Point substitutions in a minibinder against a bacterial DUF4143 domain-containing protein

The target was a DUF4143 domain-containing protein from Bacteria, and the binder was a minibinder of 94 residues.

Target sequence: MVDQVIRILGARNEECFFWSTHAGAELDLLVIRGDHRIGFEIKRTTSPAITPSMRISLSDLNLKSIDVIHAGDKTFQLSEKIRAVALPNLLTDLKKLPKF
Starting binder: SRTTLNHTIGGLRGEVVIDPEEGVIFTFNIKTDDAGLKRRIRELVRRLRRDRIVDRVDVEGDRLIIRLKKTSSEEEPFRTLSRIARLINRVLSQ

The predicted pose of the binder on its target:
């Protein structure tokens, strides 16, 4: 799944990281391009919700946004910076990264 | 606070530590039997040691440690990280 997200974004290998803390917060994929930092989480749920890890990563990494990829069928905002992206809609809803 | 990122760049596994006090530090496992990769790692070390934003480069056994010069703002650490990561990938992928 992470590999599919990377391919759709057009992200380069050196732009992709896994982030975690000692306390157990995790972010499946962090993409860094220039000053932009974007997080991605993959969840098997059909009912995605904001998690503590998302809040911690937004703050600690100063992320522009987080896309939570989920097994449901709708793409919608969970908050100002956190979007739930339906897995069936990845190709339509996940945009290629801008060039820098 | 201190951030640790895990990565694979140019086929080498490693991590990047972003520390408010110590700055940005890359650490790679450079263990390999590939003579071509060994040569590219030596070239990488040479280029990094001449780079204006690199403070020092250490090779300790199978570890390559790259310490970047400290920056004056929070946003600059990620920018310098990105620039150096791109250089590493370019040299190792030649």
């Amino acid at each position: 799944m992470v590999d599919q997200v990377i391919r759709i974004l057009g992200a380069r290998n050196e732009e992709c990281f896994f982030w975690s803390t000692h306390a157990g917060a995790e972010l499946d994929l962090l993409v860094i391009r220039g000053d932009h930092r974007i997080g991605f989480e993959i969840k098997r749920t059909t009912s995605p919700a904001i998690t503590p890890s998302m809040r911690i990563s937004l703050s600690d990494l100063n992320l522009k946004s987080i896309d939570v990829i989920h097994a449901g069928d709708k793409t919608f905002q969970l908050s100002e910076k956190i979007r739930a992206v339906a897995l069936p809609n990845l190709l339509t809803d996940l945009k290629k990264l801008p060039k820098f | 606070s201190r951030t640790t990122l895990n990565h694979t760049i140019g086929g080498l596994r490693g991590e990047v530590v972003i520390d408010p006090e110590e700055g940005v530090i890359f650490t790679f496992n450079i263990k390999t039997d590939d003579a071509g990769l060994k040569r590219r790692i030596r070239e990488l070390v040479r280029r990094l040691r001449r780079d204006r934003i690199v403070d020092r480069v250490d090779v300790e056994g199978d570890r390559l440690i790259i310490r970047l010069k400290k920056t004056s703002s929070e946003e600059e650490p990620f920018r310098t990280l990105s620039r150096i990561a791109r250089l590493i990938n370019r040299v190792l992928s030649q």

Every structure and every effect described here came from computer prediction, not from an experiment, and real binding may differ.

The first mutant carried two substitutions in the starting design, which served as the first template. T4Y changed a residue on the binder's first strand that only grazed the target's F18, W19 and S20. R86N changed a residue on the second helix, where the arginine sat near the target's R12, a like charge. In silico, T4Y with R86N was predicted to lower affinity for the target, so the template stayed as it was. Y4 gained a backbone-to-backbone hydrogen bond with S20, while N86 made only faint contact with R12 and E14. The binder's A85 lost its packing against E14, but the contacts do not clearly explain the result.

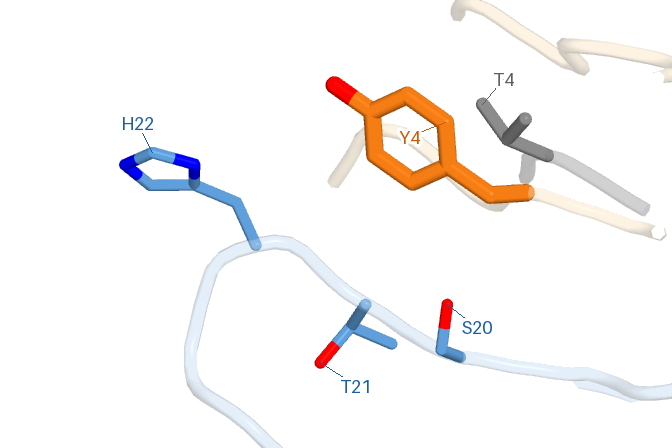
T4Y in close-up, with the old side chain in gray, the new one in orange and the target's S20, T21 and H22 in blue. Only one of the repeated predictions is pictured each time, with dashes for its possible hydrogen bonds; the text goes by what most predictions agree on, which may be fewer bonds.

The second mutant paired N6L with R86D. N6, on the first strand, shared a backbone-to-backbone hydrogen bond with the target's F18 and also packed against it; R86 still sat near R12. It was binding to the target that was assessed for this variant, and it was predicted to bind less strongly than the template, which was kept. L6 preserved both contacts with F18. D86, however, now lay close to the target's E14, and repulsion between two negative charges may have contributed.

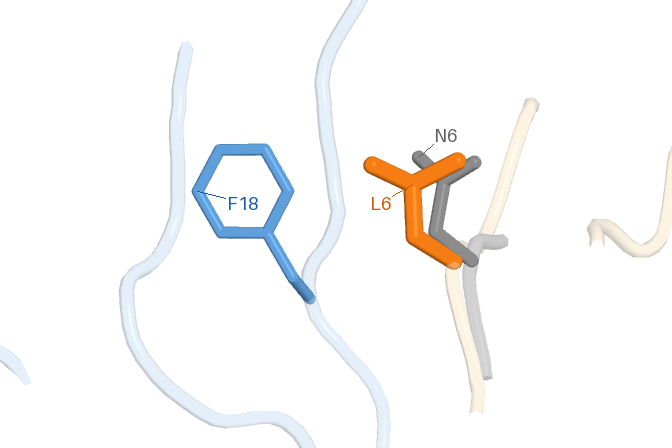
N6L in close-up, with the target's F18.

Next came L81W with R86T, both on the second helix. L81 packed on the target's F17, and R86 was again the arginine near R12. The L81W, R86T variant was expected to show weaker binding than the template, and neither substitution was carried forward. The whole binder shifted. W81 left F17 for L30, I32, R37 and L61, T86 made only slight contact with E14 and F17, and the first strand lost both the backbone bond between N6 and F18 and L5's packing on F17 and L30. Tryptophan was probably too large for the space that leucine had filled.

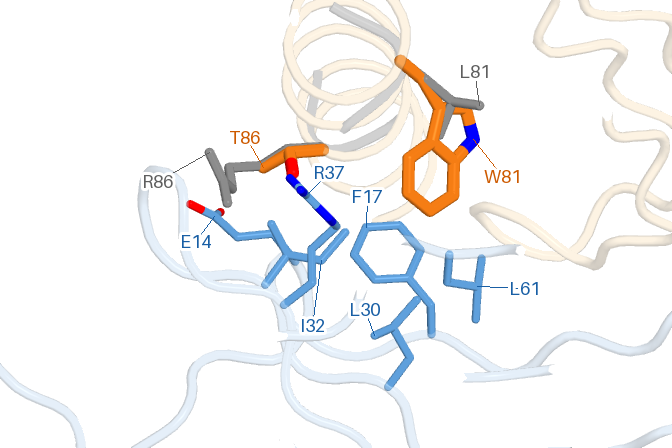
L81W and R86T, with the old binder laid onto the new pose and the target's E14, F17, L30, I32, R37 and L61 shown.

The fourth mutant had a single substitution, F78L. F78, on the second helix, packed on the target's I32 and R37. Under F78L, the interface with the target was predicted to become weaker, and the template was retained. L78 still met R37 but no longer reached I32, and the neighboring E75 lost its salt bridge with R37 and its hydrogen bond to N62. The smaller, non-aromatic side chain probably covered this patch less well.

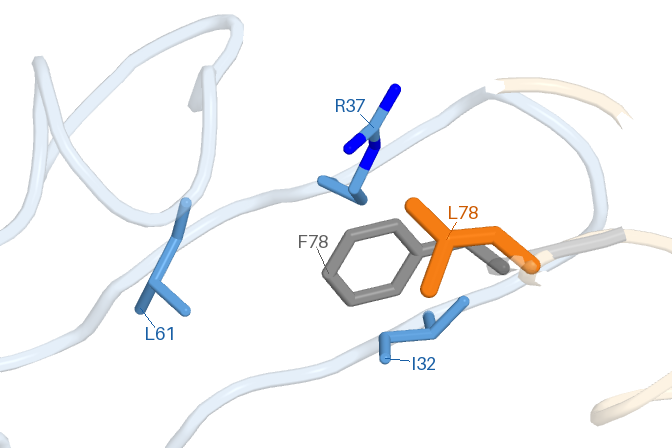
F78L in close-up, with the target's I32, R37 and L61.

L5Y and P20Y were then tried together. L5, on the first strand, packed on the target's F17, W19 and L30, whereas P20, in a loop, had no lasting contact with the target. Relative to the template, this pair was predicted to make the interaction with the target far weaker, and the template did not change. The modelled placement of the binder was too uncertain to read any contacts from it. A bulkier side chain with a polar hydroxyl may have suited the greasy surroundings of position 5 poorly, but the pair does not show which substitution was responsible.

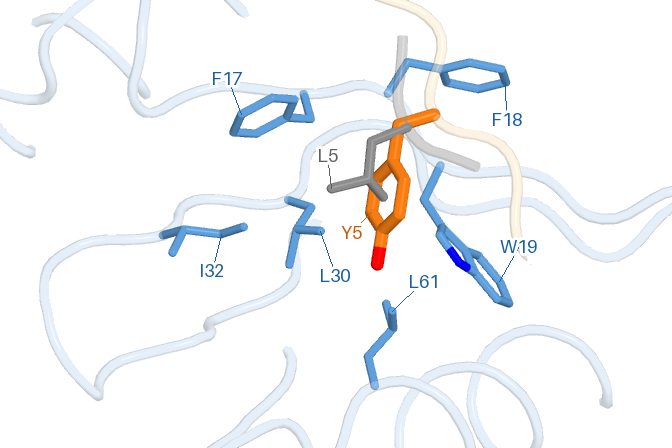
L5Y in close-up, with the target's F17, F18, W19, L30, I32 and L61.

I9R and S82F followed. I9, on the first strand, packed on the target's E14, and S82, on the second helix, lightly touched I32 and G34. For I9R with S82F, the computed result was weaker predicted binding to the target, so the template stood. F82 did pack on F17 and I32, but R9 only skimmed N13, H7 lost its packing on F17, and N89 lost its hydrogen bond to E14. A charged side chain that found no partner may have been a poor exchange for isoleucine.

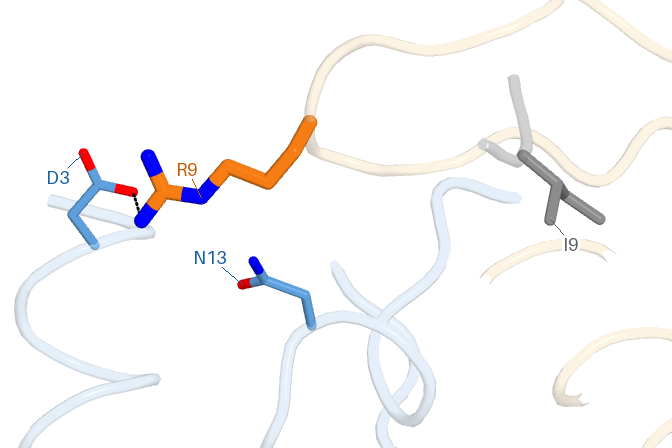
I9R, with the old binder laid onto the new pose and the target's D3 and N13 shown.

The seventh mutant carried only T3I. T3, near the start of the first strand, made marginal contact with the target's W19 and L61. In silico, T3I was predicted to raise affinity for the target by a wide margin, and the mutant became the new template. I3 packed on L61, and the binder's V16 gained packing on F17. Since nothing else was changed, the predicted gain belongs to this substitution, probably because a greasy side chain suited L61 better than a small polar one.

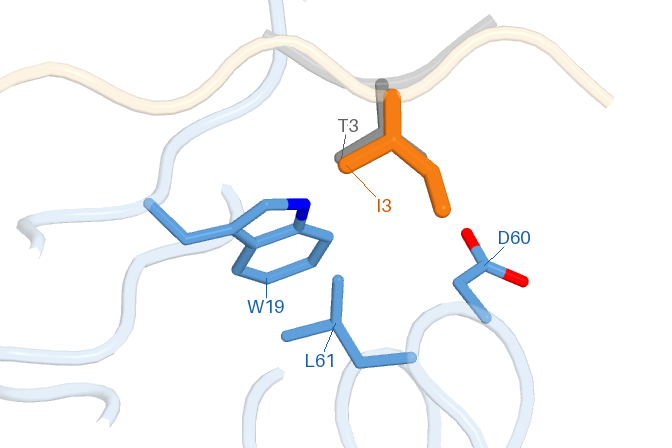
T3I in close-up, with the target's W19, D60 and L61.

On that template, L5I was combined with N6P. L5 packed on the target's F17, W19 and L30, and N6 held its backbone bond and packing with F18. It was again binding to the target that was assessed, and the variant was predicted to bind far less strongly than the template, which was kept. I5 held F17 and L30 and exchanged W19 for L61. P6 lost the backbone bond, as did T8, whose backbone had bonded to N13. Proline lacks the backbone hydrogen that strands use in pairing, which probably hurt here.

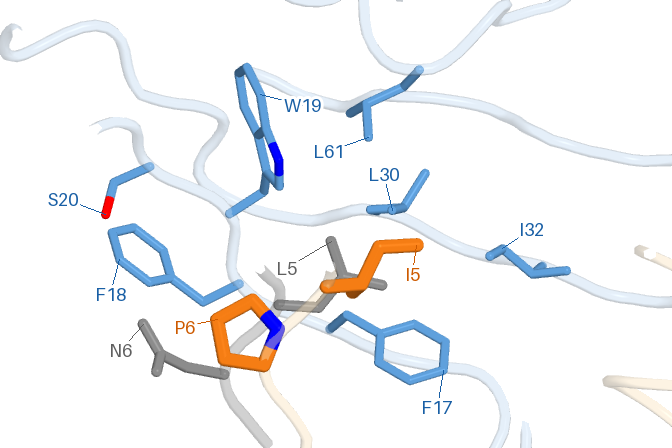
L5I and N6P in close-up, with the target's F17, F18, W19, S20, L30, I32 and L61.

The ninth mutant joined I3E to N6L. I3 packed on the target's L61, and N6 made the same F18 contacts as before. The I3E, N6L variant was expected to show much weaker binding than the template, so neither substitution was kept. L6 again preserved the contacts with F18. E3 formed a hydrogen bond to W19 and still touched L61, but its negative charge now lay beside that of D60, a likely source of repulsion.

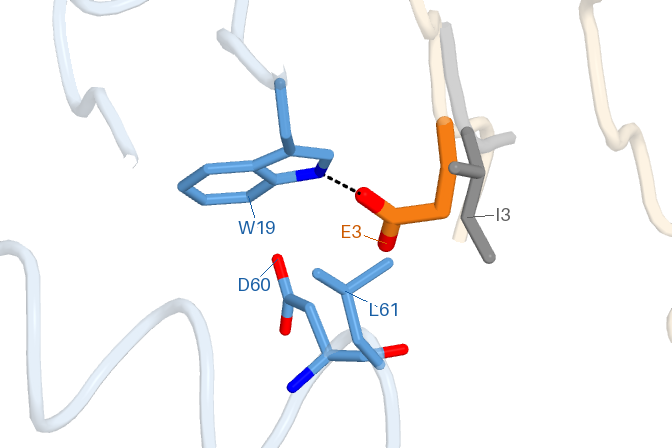
I3E in close-up, with the target's W19, D60 and L61.

F78I returned to the phenylalanine that packed on the target's I32 and R37, this time on the newer template and again as a lone substitution. Under F78I, the interface with the target was predicted to become far weaker, and the template remained. I78 kept R37 but lost I32, just as leucine had at this position. Both results fit the idea that the aromatic ring's size and shape mattered.

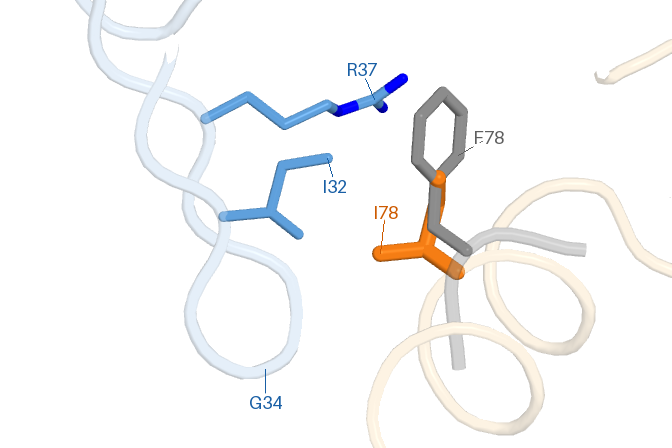
F78I in close-up, with the target's I32, G34 and R37.

N6V and N89S came next. N6 paired with and packed on the target's F18, while N89, on the second helix, packed on E14 and hydrogen-bonded to it. Relative to the template, N6V with N89S made the predicted interaction with the target neither stronger nor weaker, and the template was left unchanged. V6 kept the contacts with F18, and S89 kept those with E14. Only the bond from T8's backbone to N13 disappeared. The preserved contacts fit the flat result, although two small opposing effects could also have canceled.

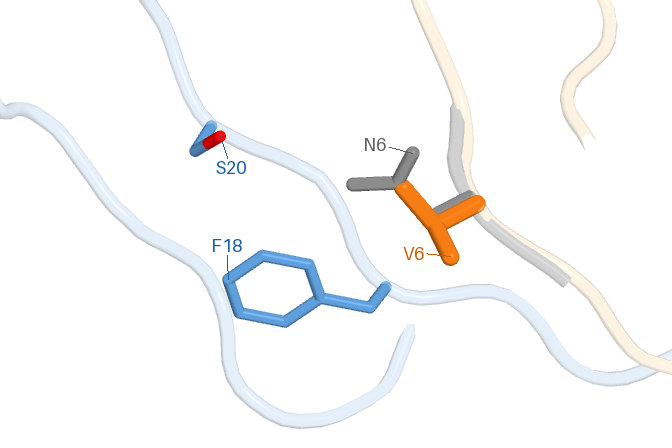
N6V in close-up, with the target's F18 and S20.

The twelfth mutant paired I3M with E75S. I3 packed on the target's L61, and E75, on the second helix, formed a salt bridge with R37. For I3M with E75S, the computed result was weaker predicted binding to the target, and the template was not replaced. M3 reached W19 and D60 as well as L61, but S75 had no lasting contact. Losing the charge pairing with R37 may have outweighed the extra packing.

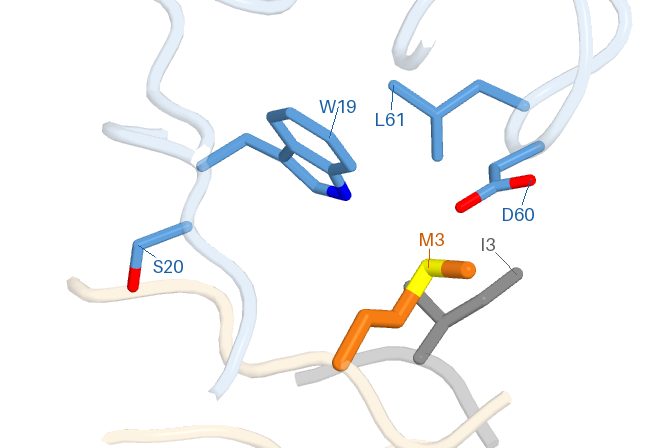
I3M in close-up, with the target's W19, S20, D60 and L61.

L5M and E75Y then changed two residues already met: L5, against the target's F17, W19 and L30, and E75, in its salt bridge with R37. In silico, L5M with E75Y was predicted to lower affinity for the target, so the template held. M5 kept all three of its neighbors and added I32. Y75, like S75, found no stable partner, so the missing charge pair with R37 is again a plausible reason.

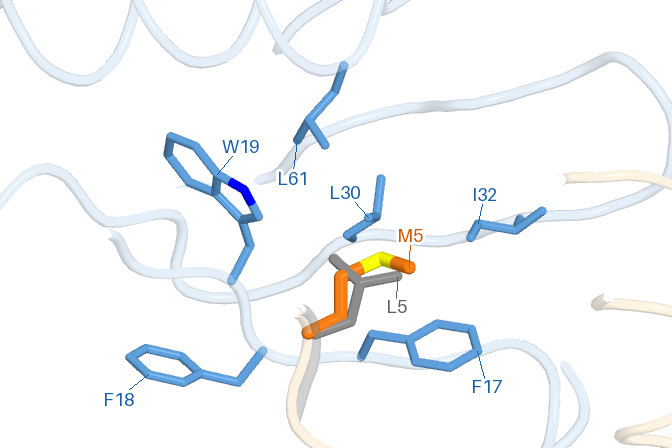
L5M in close-up, with the target's F17, F18, W19, L30, I32 and L61.

I9L and S82M followed. I9 packed on the target's E14, and S82 merely brushed I32. It was binding to the target that was assessed, and this variant was predicted to bind more strongly than the template, so both substitutions were carried forward. L9 kept its contact with E14, while M82 packed on E14, E15, F17 and I32. Some packing by V16, A85 and N89 was lost. The broad new contact of a long, greasy side chain probably helped, though the two substitutions were not tested apart.

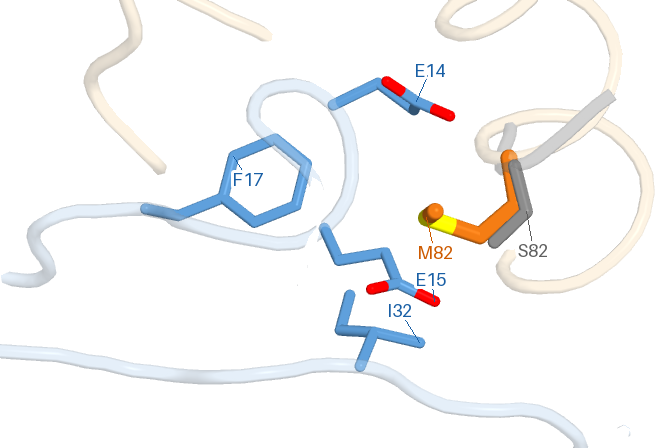
S82M in close-up, with the target's E14, E15, F17 and I32.

On the updated template, L81M was tried with R86Y. L81 packed on the target's F17, and R86 now packed on E14. The L81M, R86Y variant was expected to show binding on par with the template, which was kept. M81 stayed on F17 and Y86 on E14, while M82 lost its contact with E14. Swapping one greasy side chain for another of similar size at position 81 probably changed little.

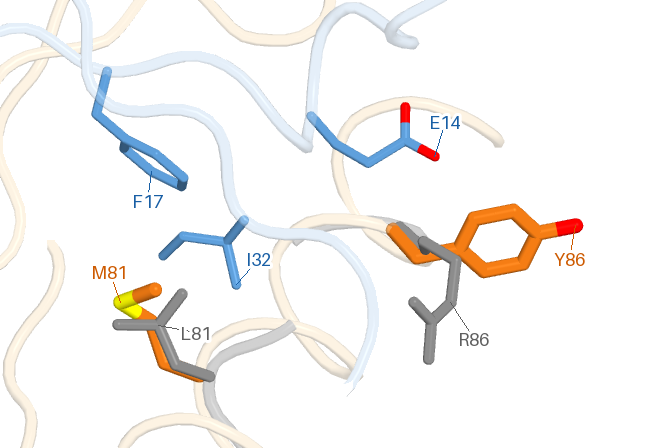
L81M and R86Y in close-up, with the target's E14, F17 and I32.

The sixteenth mutant combined N6Q with H7L. N6 bonded through its backbone to the target's F18 and packed on it, and H7, also on the first strand, packed on F17. Under N6Q with H7L, the interface with the target was predicted to become stronger, and this mutant replaced the template. Q6 kept its F18 contacts, L7 stayed on F17, and L9 gained packing on N13, while T8's backbone lost its bond to N13. Leucine, greasier than histidine, probably suited F17 better, but the pair leaves the credit unassigned.

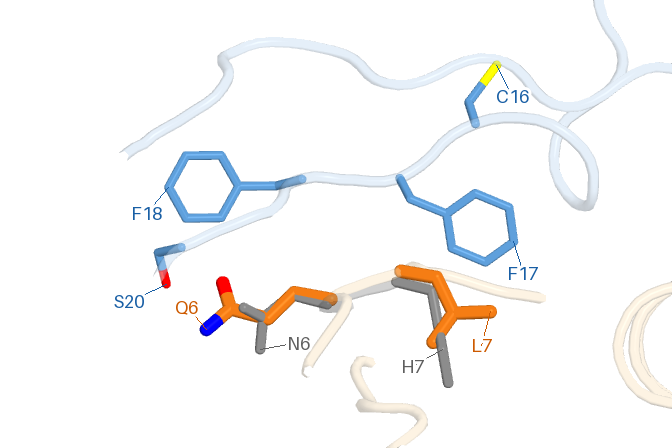
N6Q and H7L in close-up, with the target's C16, F17, F18 and S20.

That mutant was the best design overall, predicted to bind far more strongly than the starting one. It carried T3I, N6Q, H7L, I9L and S82M.

Final binder: SRITLQLTLGGLRGEVVIDPEEGVIFTFNIKTDDAGLKRRIRELVRRLRRDRIVDRVDVEGDRLIIRLKKTSSEEEPFRTLMRIARLINRVLSQ

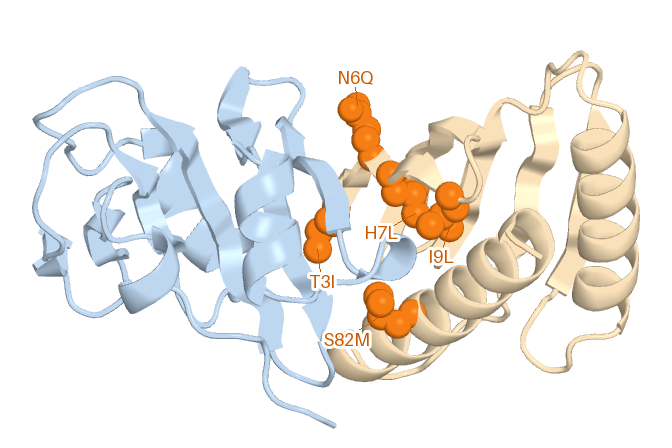
The whole final complex, with the target in pale blue, the binder in pale orange and the side chains that differ from the start as orange spheres.

Taken together, the predictions favored a binder that laid its first strand along the target's F17 and F18 and its second helix across E14, I32, D35 and R37. On the strand, position 3 favored a greasy residue facing L61; isoleucine did this, and a negative charge beside D60 is best avoided. Leucine at position 5 was never improved upon, though every alternative was tested alongside another substitution. Position 6 worked mainly through its backbone: several side chains kept the bond to F18, but proline lost it. Leucine at positions 7 and 9 appeared in the best design, and arginine at 9 found no good partner.

On the helix, phenylalanine at 78 had the clearest support, since leucine and isoleucine each weakened the predicted interface on their own. Glutamate at 75 is worth keeping opposite R37, and R79 formed a salt bridge with D35 but was never varied. Position 81 favored a medium-sized greasy residue on F17, with methionine apparently tolerated and tryptophan linked to a shifted pose. Methionine at 82 offered broad packing. Near E14, a polar residue at 89 kept a hydrogen bond, while a negative charge at 86 is best avoided. Where substitutions came in pairs, these lessons remain tentative.